Lessons from a Minibinder Against a Diguanylate Cyclase

The surface this binder covers is a patchwork of helices, strands and loops, with greasy side chains lying among charged ones. It belongs to a diguanylate cyclase from an unclassified Sulfuricurvum, possibly just one domain of the protein.

Target sequence: MRHVVVFTDITKLNQLATQDVLTQVANRFKFDQVLEHSIALSQRYGRPLSIMIIDVDHFKAVNDTYGHLIGDEVLKKLAKILSDGIRKSDVIARWGGEEFVVLLPDSELTSAVKLAETLRAKVAESDFTPAKNMTCSIGVVRWNDGDTPDQLLKRVDEKLYTAKESGRNRVIS

The binder has 66 residues, forming two helices joined by a loop.

Starting sequence: MSEIIEELLELIEIILKRIQRVEEYLKKDKGSSRREFLRKEYRELMKIFKQLREKLKEEQEEEERQ

Nothing here is measured: the structures are predicted, and each outcome comes from comparing computed interfaces. Every mutation is in the binder, and each mutant is built on and judged against the best design so far, the incumbent.

Q: What happens with tyrosine in place of both Ile4, in the first helix, and Arg34, in the second?

A: The mutant comes out behind in the prediction, with no reliable placement on the target. Ile4 only grazes the target, whereas Arg34 forms salt bridges with the target's Glu99 and Asp157. A neutral ring cannot replace those, which may explain the loss, though the mutations are not separated.

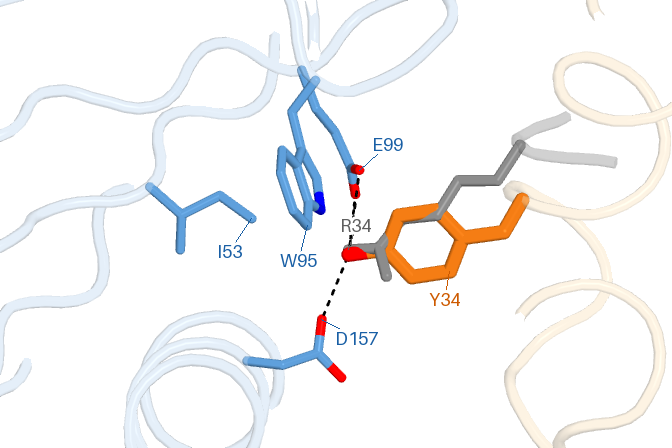
Tyrosine (orange) in place of Arg34 (gray), with target residues including Glu99 and Asp157 in blue. Here and below, any dashes link polar atoms that lie close in one sampled model; the text follows the consensus of the predictions, so the two can differ.

Q: How does methionine fare in place of Leu11, in the first helix?

A: It is a predicted gain and becomes the incumbent. Leucine rests against the target's Ile10 and Leu13; methionine keeps both and adds Thr8 and Asp9. Its longer, unbranched chain probably reaches farther along this target helix.

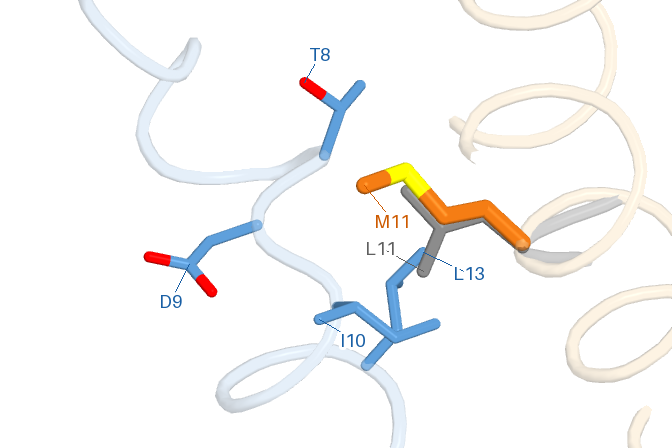
Methionine in place of Leu11, with the old binder overlaid on the new pose, beside the target's Thr8, Asp9, Ile10 and Leu13.

Q: Does arginine in place of Lys57, in the second helix, matter?

A: The prediction is essentially unchanged, and the incumbent stays. Both side chains are positive, and neither makes a lasting contact with the target.

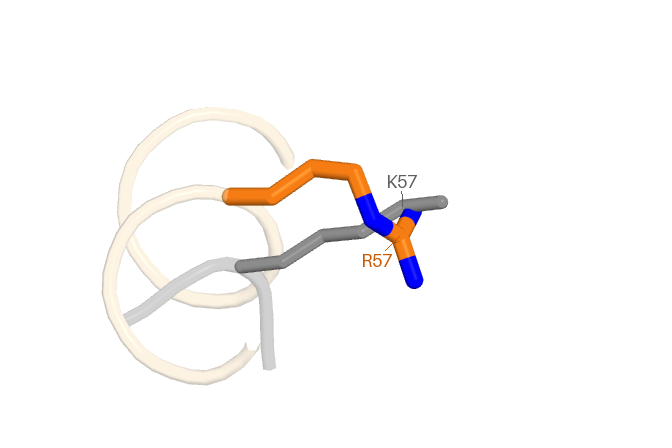
Arginine in place of Lys57, with no target residue near enough to draw.

Q: What about methionine in place of Glu41 and glutamine in place of Glu44, both in the second helix?

A: The pair is predicted to be advantageous and is carried forward. Neither glutamate holds a steady contact, nor does Gln44, but Met41 settles against the target's Phe29, and the binder's Ile48 picks up the target's Leu16. A greasy chain beside an aromatic ring is a plausible cause, although losing two negative charges could also matter.

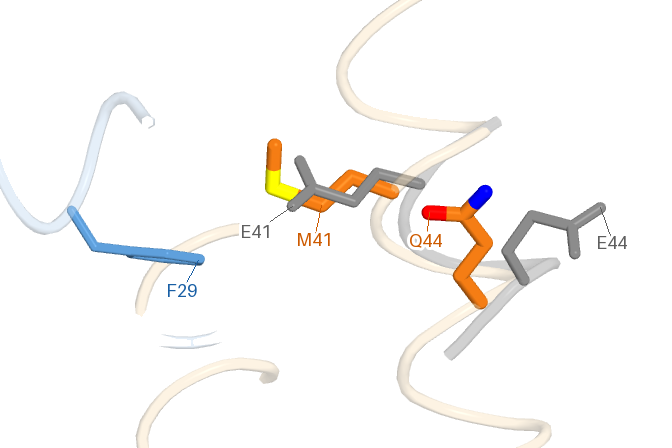
Methionine in place of Glu41 and glutamine in place of Glu44, with the target's Phe29.

Q: Suppose we put leucine in place of Ile15, in the first helix, and alanine in place of Phe37, in the second?

A: The predicted loss is large, and the pose becomes uncertain. In the incumbent, Ile15 touches the target's Leu13, and Phe37 lies across the target's Arg94, Trp95, Gly96 and Gly97. Glycines leave backbone exposed for a flat ring to cover, which alanine cannot do. That is the likelier culprit, but Leu15 may contribute.

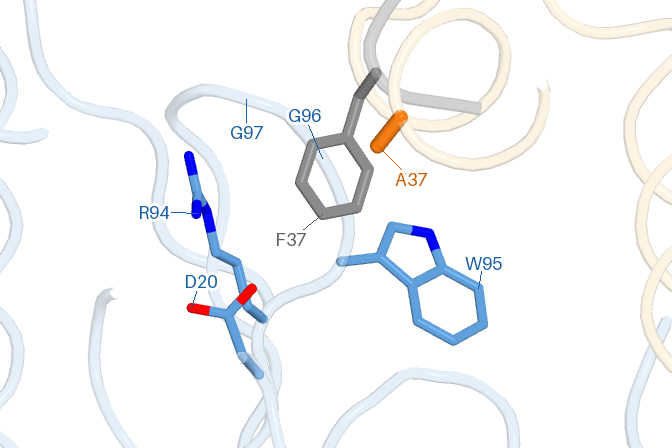
Alanine in place of Phe37, overlaid on the earlier pose, beside the target's Arg94, Trp95, Gly96 and Gly97.

Q: What follows from tyrosine in place of Leu38 and arginine in place of Lys40, in the second helix?

A: They are predicted to be tolerated, without displacing the incumbent. Leu38 just brushes the target's Arg28, while tyrosine packs against it and hydrogen bonds to both it and the backbone of the target's Trp95. Position 40 has no steady partner either way. Meanwhile, the binder's Tyr25 and Arg34 lose packing against the target's Asp32 and Glu99, respectively, so the changes may cancel.

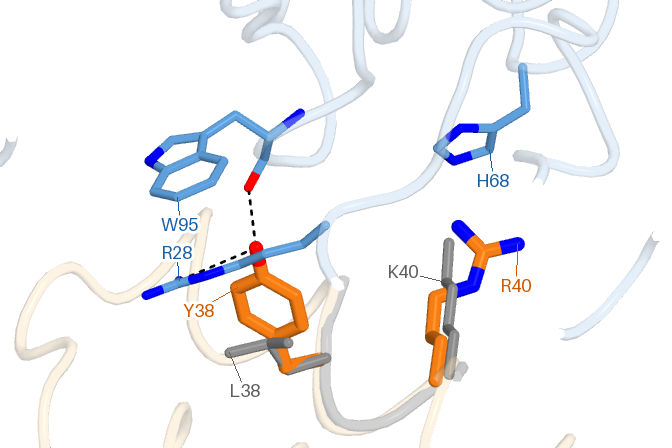
Tyrosine in place of Leu38 and arginine in place of Lys40, with the target's Arg28, His68 and Trp95.

Q: And histidine in place of Glu59, late in the second helix?

A: The mutant draws level in the prediction and is not kept. Glutamate's salt bridge with the target's Arg2 disappears, and histidine finds no replacement. Such a peripheral charge pair is probably exposed to water and worth little.

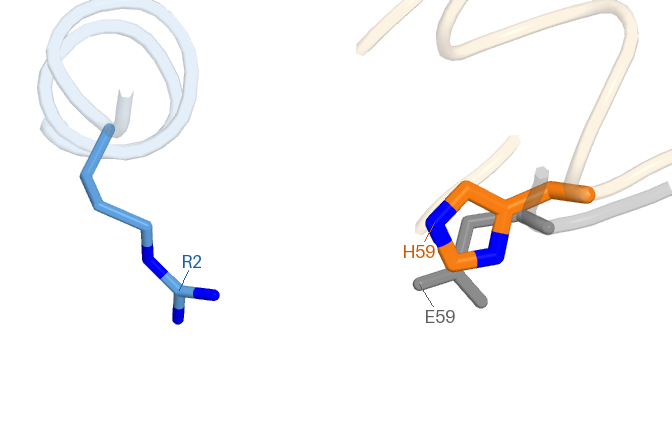
Histidine in place of Glu59, with the target's Arg2.

Q: What do we get with leucine in place of Met11 and aspartate in place of Met41?

A: This mutant is predicted to bind worse. Leu11 gives up the target's Asp9, Asp41 fails to hold the target's Phe29, and the binder's Val22 loses that ring too. Leucine has already trailed methionine at position 11, and a short, charged aspartate seems a poor neighbor for phenylalanine.

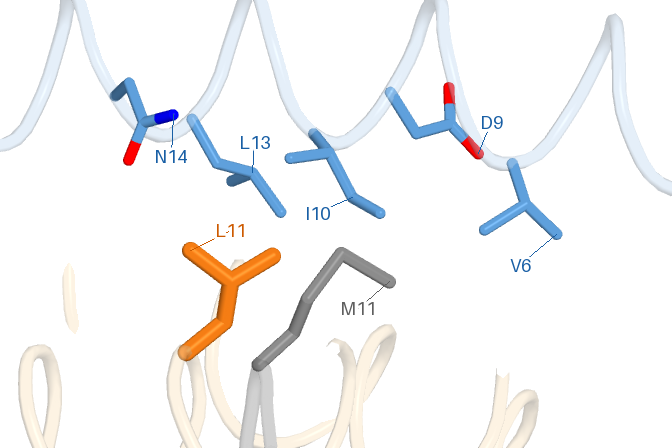
Leucine in place of Met11, with target residues including Asp9, Ile10 and Leu13.

Q: How about isoleucine in place of Asp29, in the binder's loop?

A: It falls far behind in the prediction, yielding no dependable pose. The aspartate forms a salt bridge with the target's Arg28, which isoleucine cannot do. This charge pair seems important, though a branched, greasy residue might also distort the loop.

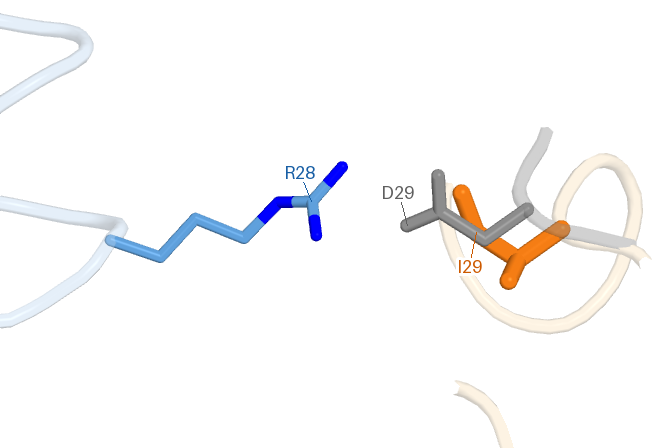
Isoleucine in place of the binder's Asp29, with the target's Arg28.

Q: What does leucine do in place of Arg18, in the first helix?

A: It brings a large predicted gain and takes over as the incumbent. Arginine by now packs only against the target's Phe29; leucine touches both Phe29 and Ala17, although the binder's Ile48 slips off the target's Leu16. A compact hydrocarbon presumably suits this nonpolar patch better than a charge that prefers water.

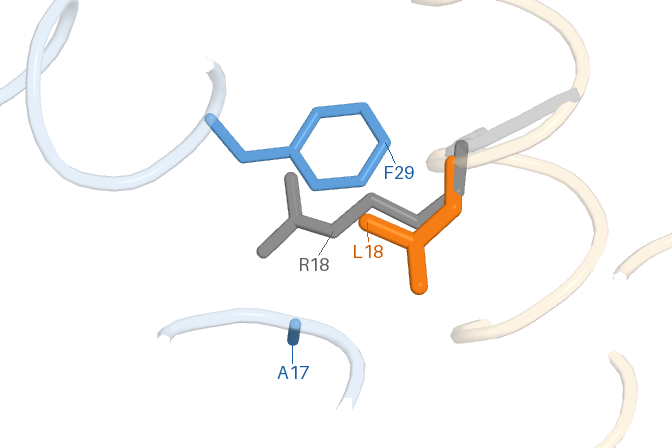
Leucine in place of Arg18, with the target's Ala17 and Phe29.

Q: Now take alanine in place of Glu13, in the first helix, and phenylalanine in place of Ile48, in the second. What results?

A: The mutant comes out ahead in the prediction, and both mutations are kept. Binder position 13 has no steady contact before or after. Ile48 only skims the target's Leu13 and Leu16, whereas phenylalanine packs against both, plus Asp9 and Lys12. Elsewhere, the binder's Leu38 and Met41 gain the target's Arg28 and Asn27, respectively, while its Arg34 nears the like-charged Arg28. The ring probably fills spare room, though it is not tested alone.

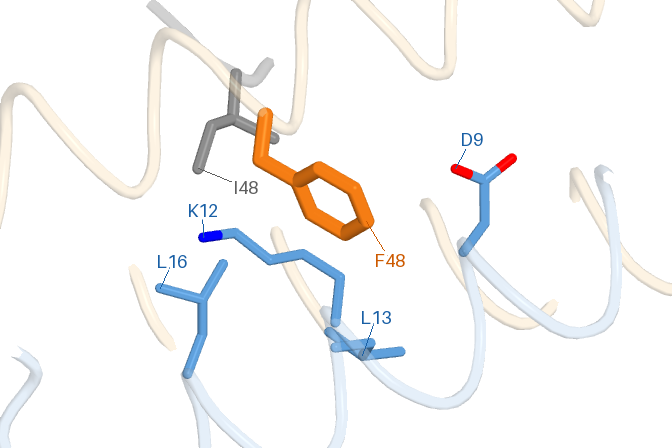
Phenylalanine in place of Ile48, with the target's Asp9, Lys12, Leu13 and Leu16.

Q: What of methionine in place of Arg21, in the first helix, and threonine in place of Lys30, in the loop?

A: Together they are predicted to be severely damaging, and the model cannot place the binder with confidence. Arg21 leans on the target's Phe29, while Lys30 has no steady partner. Arginine's flat, charged tip may suit the ring here, but an effect on the loop is also possible.

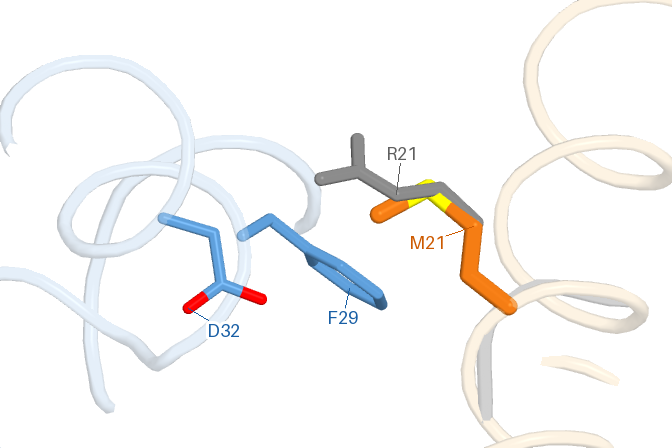
Methionine in place of Arg21, overlaid on the earlier pose, with the target's Phe29 and Asp32.

Q: How do alanine in place of Val22, in the first helix, and arginine in place of Tyr42, in the second, turn out?

A: The prediction shows a steep loss and no trustworthy pose. Val22 packs against the target's Phe29, which alanine may be too short to reach. Tyr42 has no steady target contact, so any cost there might lie in the binder's own fold.

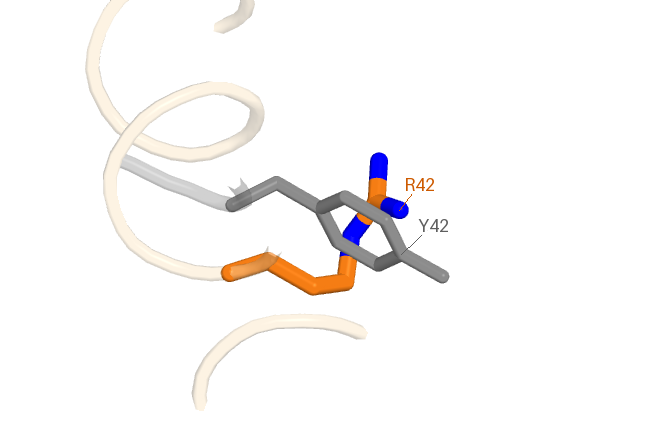
Arginine in place of Tyr42, overlaid on the earlier pose, with no target residue close enough to draw.

Q: What happens with glycine in place of Arg34 and leucine in place of Phe48?

A: The mutant is predicted to bind much worse, with its position left uncertain. Glycine cannot bridge to the target's Glu99 and Asp157 and tends to loosen helices. Leucine offers less surface than the ring that spans the target's Asp9, Lys12, Leu13 and Leu16. Either could be responsible.

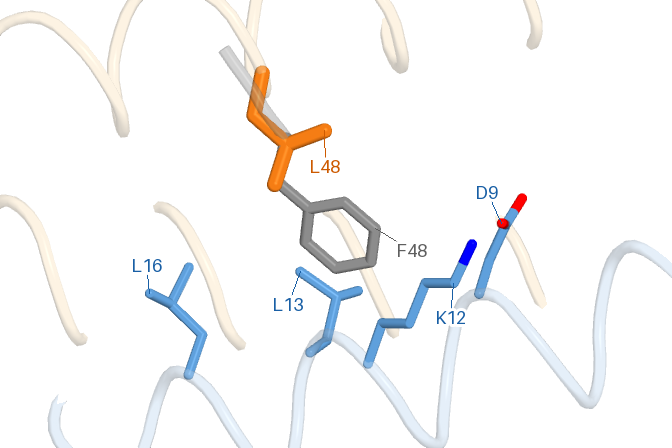
Leucine in place of Phe48, with the target's Asp9, Lys12, Leu13 and Leu16.

Q: What about phenylalanine in place of Met41?

A: This single mutation causes a large predicted loss and leaves no convincing pose. Methionine fits against the target's Asn27 and Phe29, where a rigid ring may be too bulky. With the acidic residues seen here earlier, this suggests a need for something both greasy and flexible.

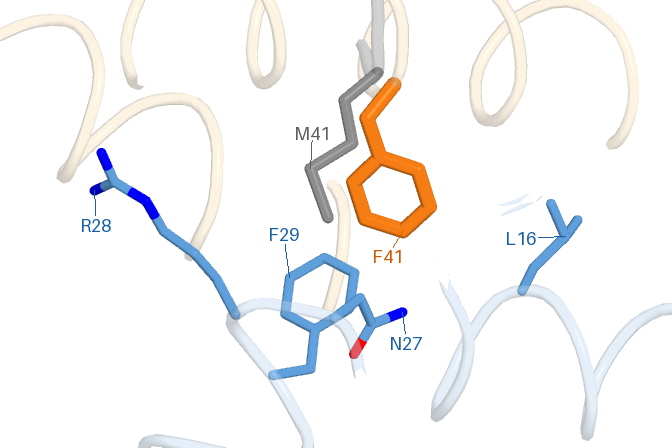
Phenylalanine in place of Met41, overlaid on the earlier pose, with the target's Leu16, Asn27, Arg28 and Phe29.

Q: And valine in place of Leu45, in the second helix?

A: It too lands far behind in the prediction, without a settled pose. Leucine touches the target's Leu16 and Phe29. Valine is shorter and less comfortable in a helix, so it probably cannot span them.

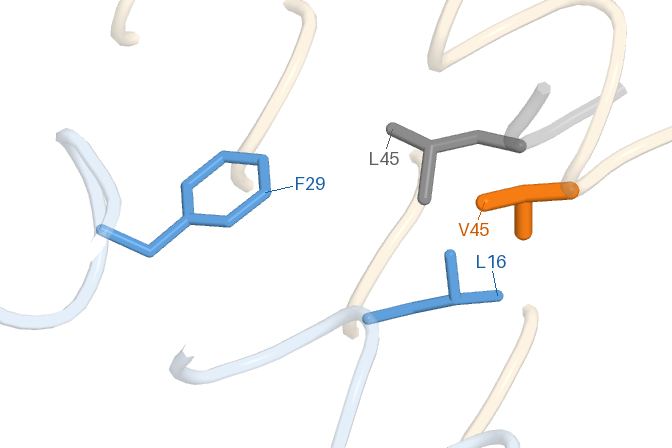
Valine in place of Leu45, overlaid on the earlier pose, with the target's Leu16 and Phe29.

Q: What if methionine in place of Arg21 is combined with alanine in place of Val22?

A: The combination is predicted to be very damaging, and the pose is again unreliable. Both original residues touch the target's Phe29. Disturbed packing around that ring is a reasonable inference, but the blame cannot be divided.

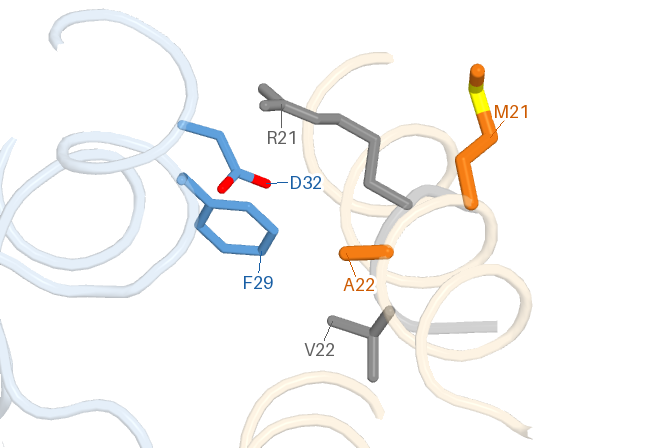
Methionine in place of Arg21 and alanine in place of Val22, overlaid on the earlier pose, with the target's Phe29 and Asp32.

Q: How do threonine in place of Ile14 and valine in place of Ile15 fare, in the first helix?

A: The prediction hardly moves, and the incumbent remains. Both isoleucines touch the target's Leu13. Thr14 keeps that contact, Val15 retains only a trace of it, and the binder's Met41 loses the target's Asn27. The binder's Met11 and Phe48 may cover Leu13 well enough to compensate.

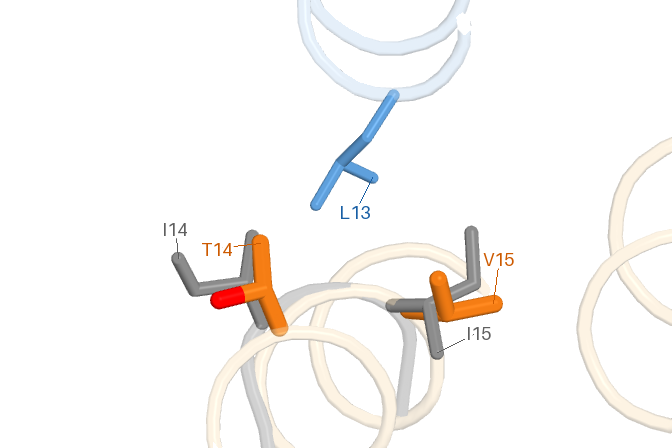
Threonine in place of Ile14 and valine in place of Ile15, with the target's Leu13.

Q: What comes of alanine in place of both Glu10 and Val22, in the first helix?

A: A large predicted loss follows, with no credible pose. Glu10 has no steady target contact, while Val22 meets the target's Phe29. All three mutants carrying Ala22 fall far behind, which implicates it, although it never appears alone.

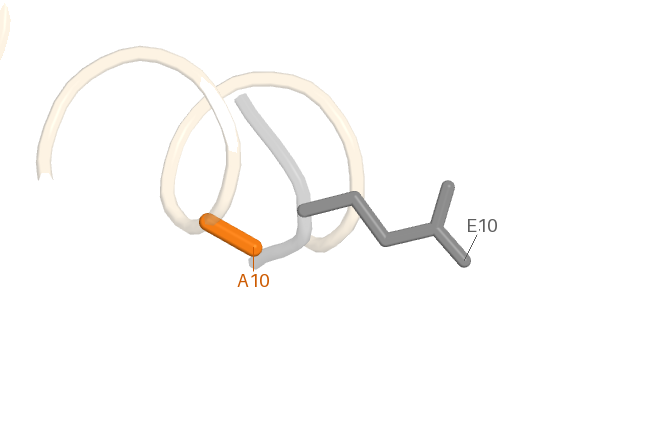
Alanine in place of Glu10, overlaid on the earlier pose, with no target residue within drawing range.

The best design overall carries Met11, Ala13, Leu18, Met41, Gln44 and Phe48. It is predicted to bind far better than the starting design, with a confidently modelled interface.

Final sequence: MSEIIEELLEMIAIILKLIQRVEEYLKKDKGSSRREFLRKMYRQLMKFFKQLREKLKEEQEEEERQ

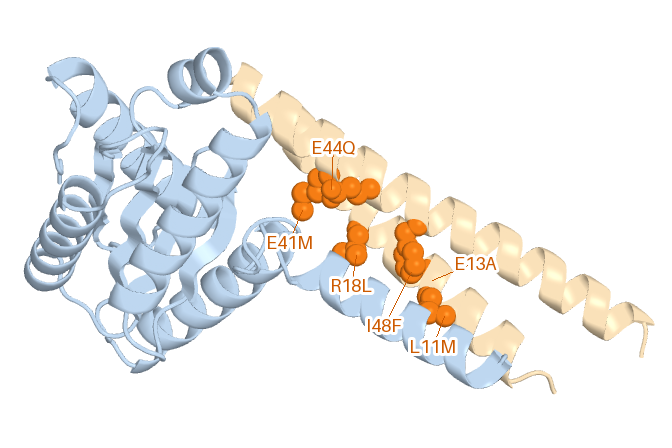
The final complex, with the target in pale blue, the binder in pale orange and the side chains that differ from the start as orange spheres.

So what does this target want? The predictions favor a close-fitting collar around its Phe29, made of the binder's Leu18, Arg21, Val22, Tyr25, Met41 and Leu45. Position 18 does better with leucine than arginine, 41 with flexible methionine, and 45 with leucine's reach. Along the target helix bearing Asp9, Leu13 and Leu16, they favor methionine at binder position 11 and probably an aromatic ring at 48. Another ring, the binder's Phe37, appears worth keeping over the target's Gly96 and Gly97.

Among charges, the predictions favor the binder's Asp29 opposite the target's Arg28 and, less certainly, its Arg34 opposite the target's Glu99 and Asp157. Binder positions 14, 38, 40, 57 and 59 accept the changes tried. What they discourage is an acid or a rigid ring at 41, a greasy residue at 29, and shorter side chains at 45 and probably 22, 37 and 48.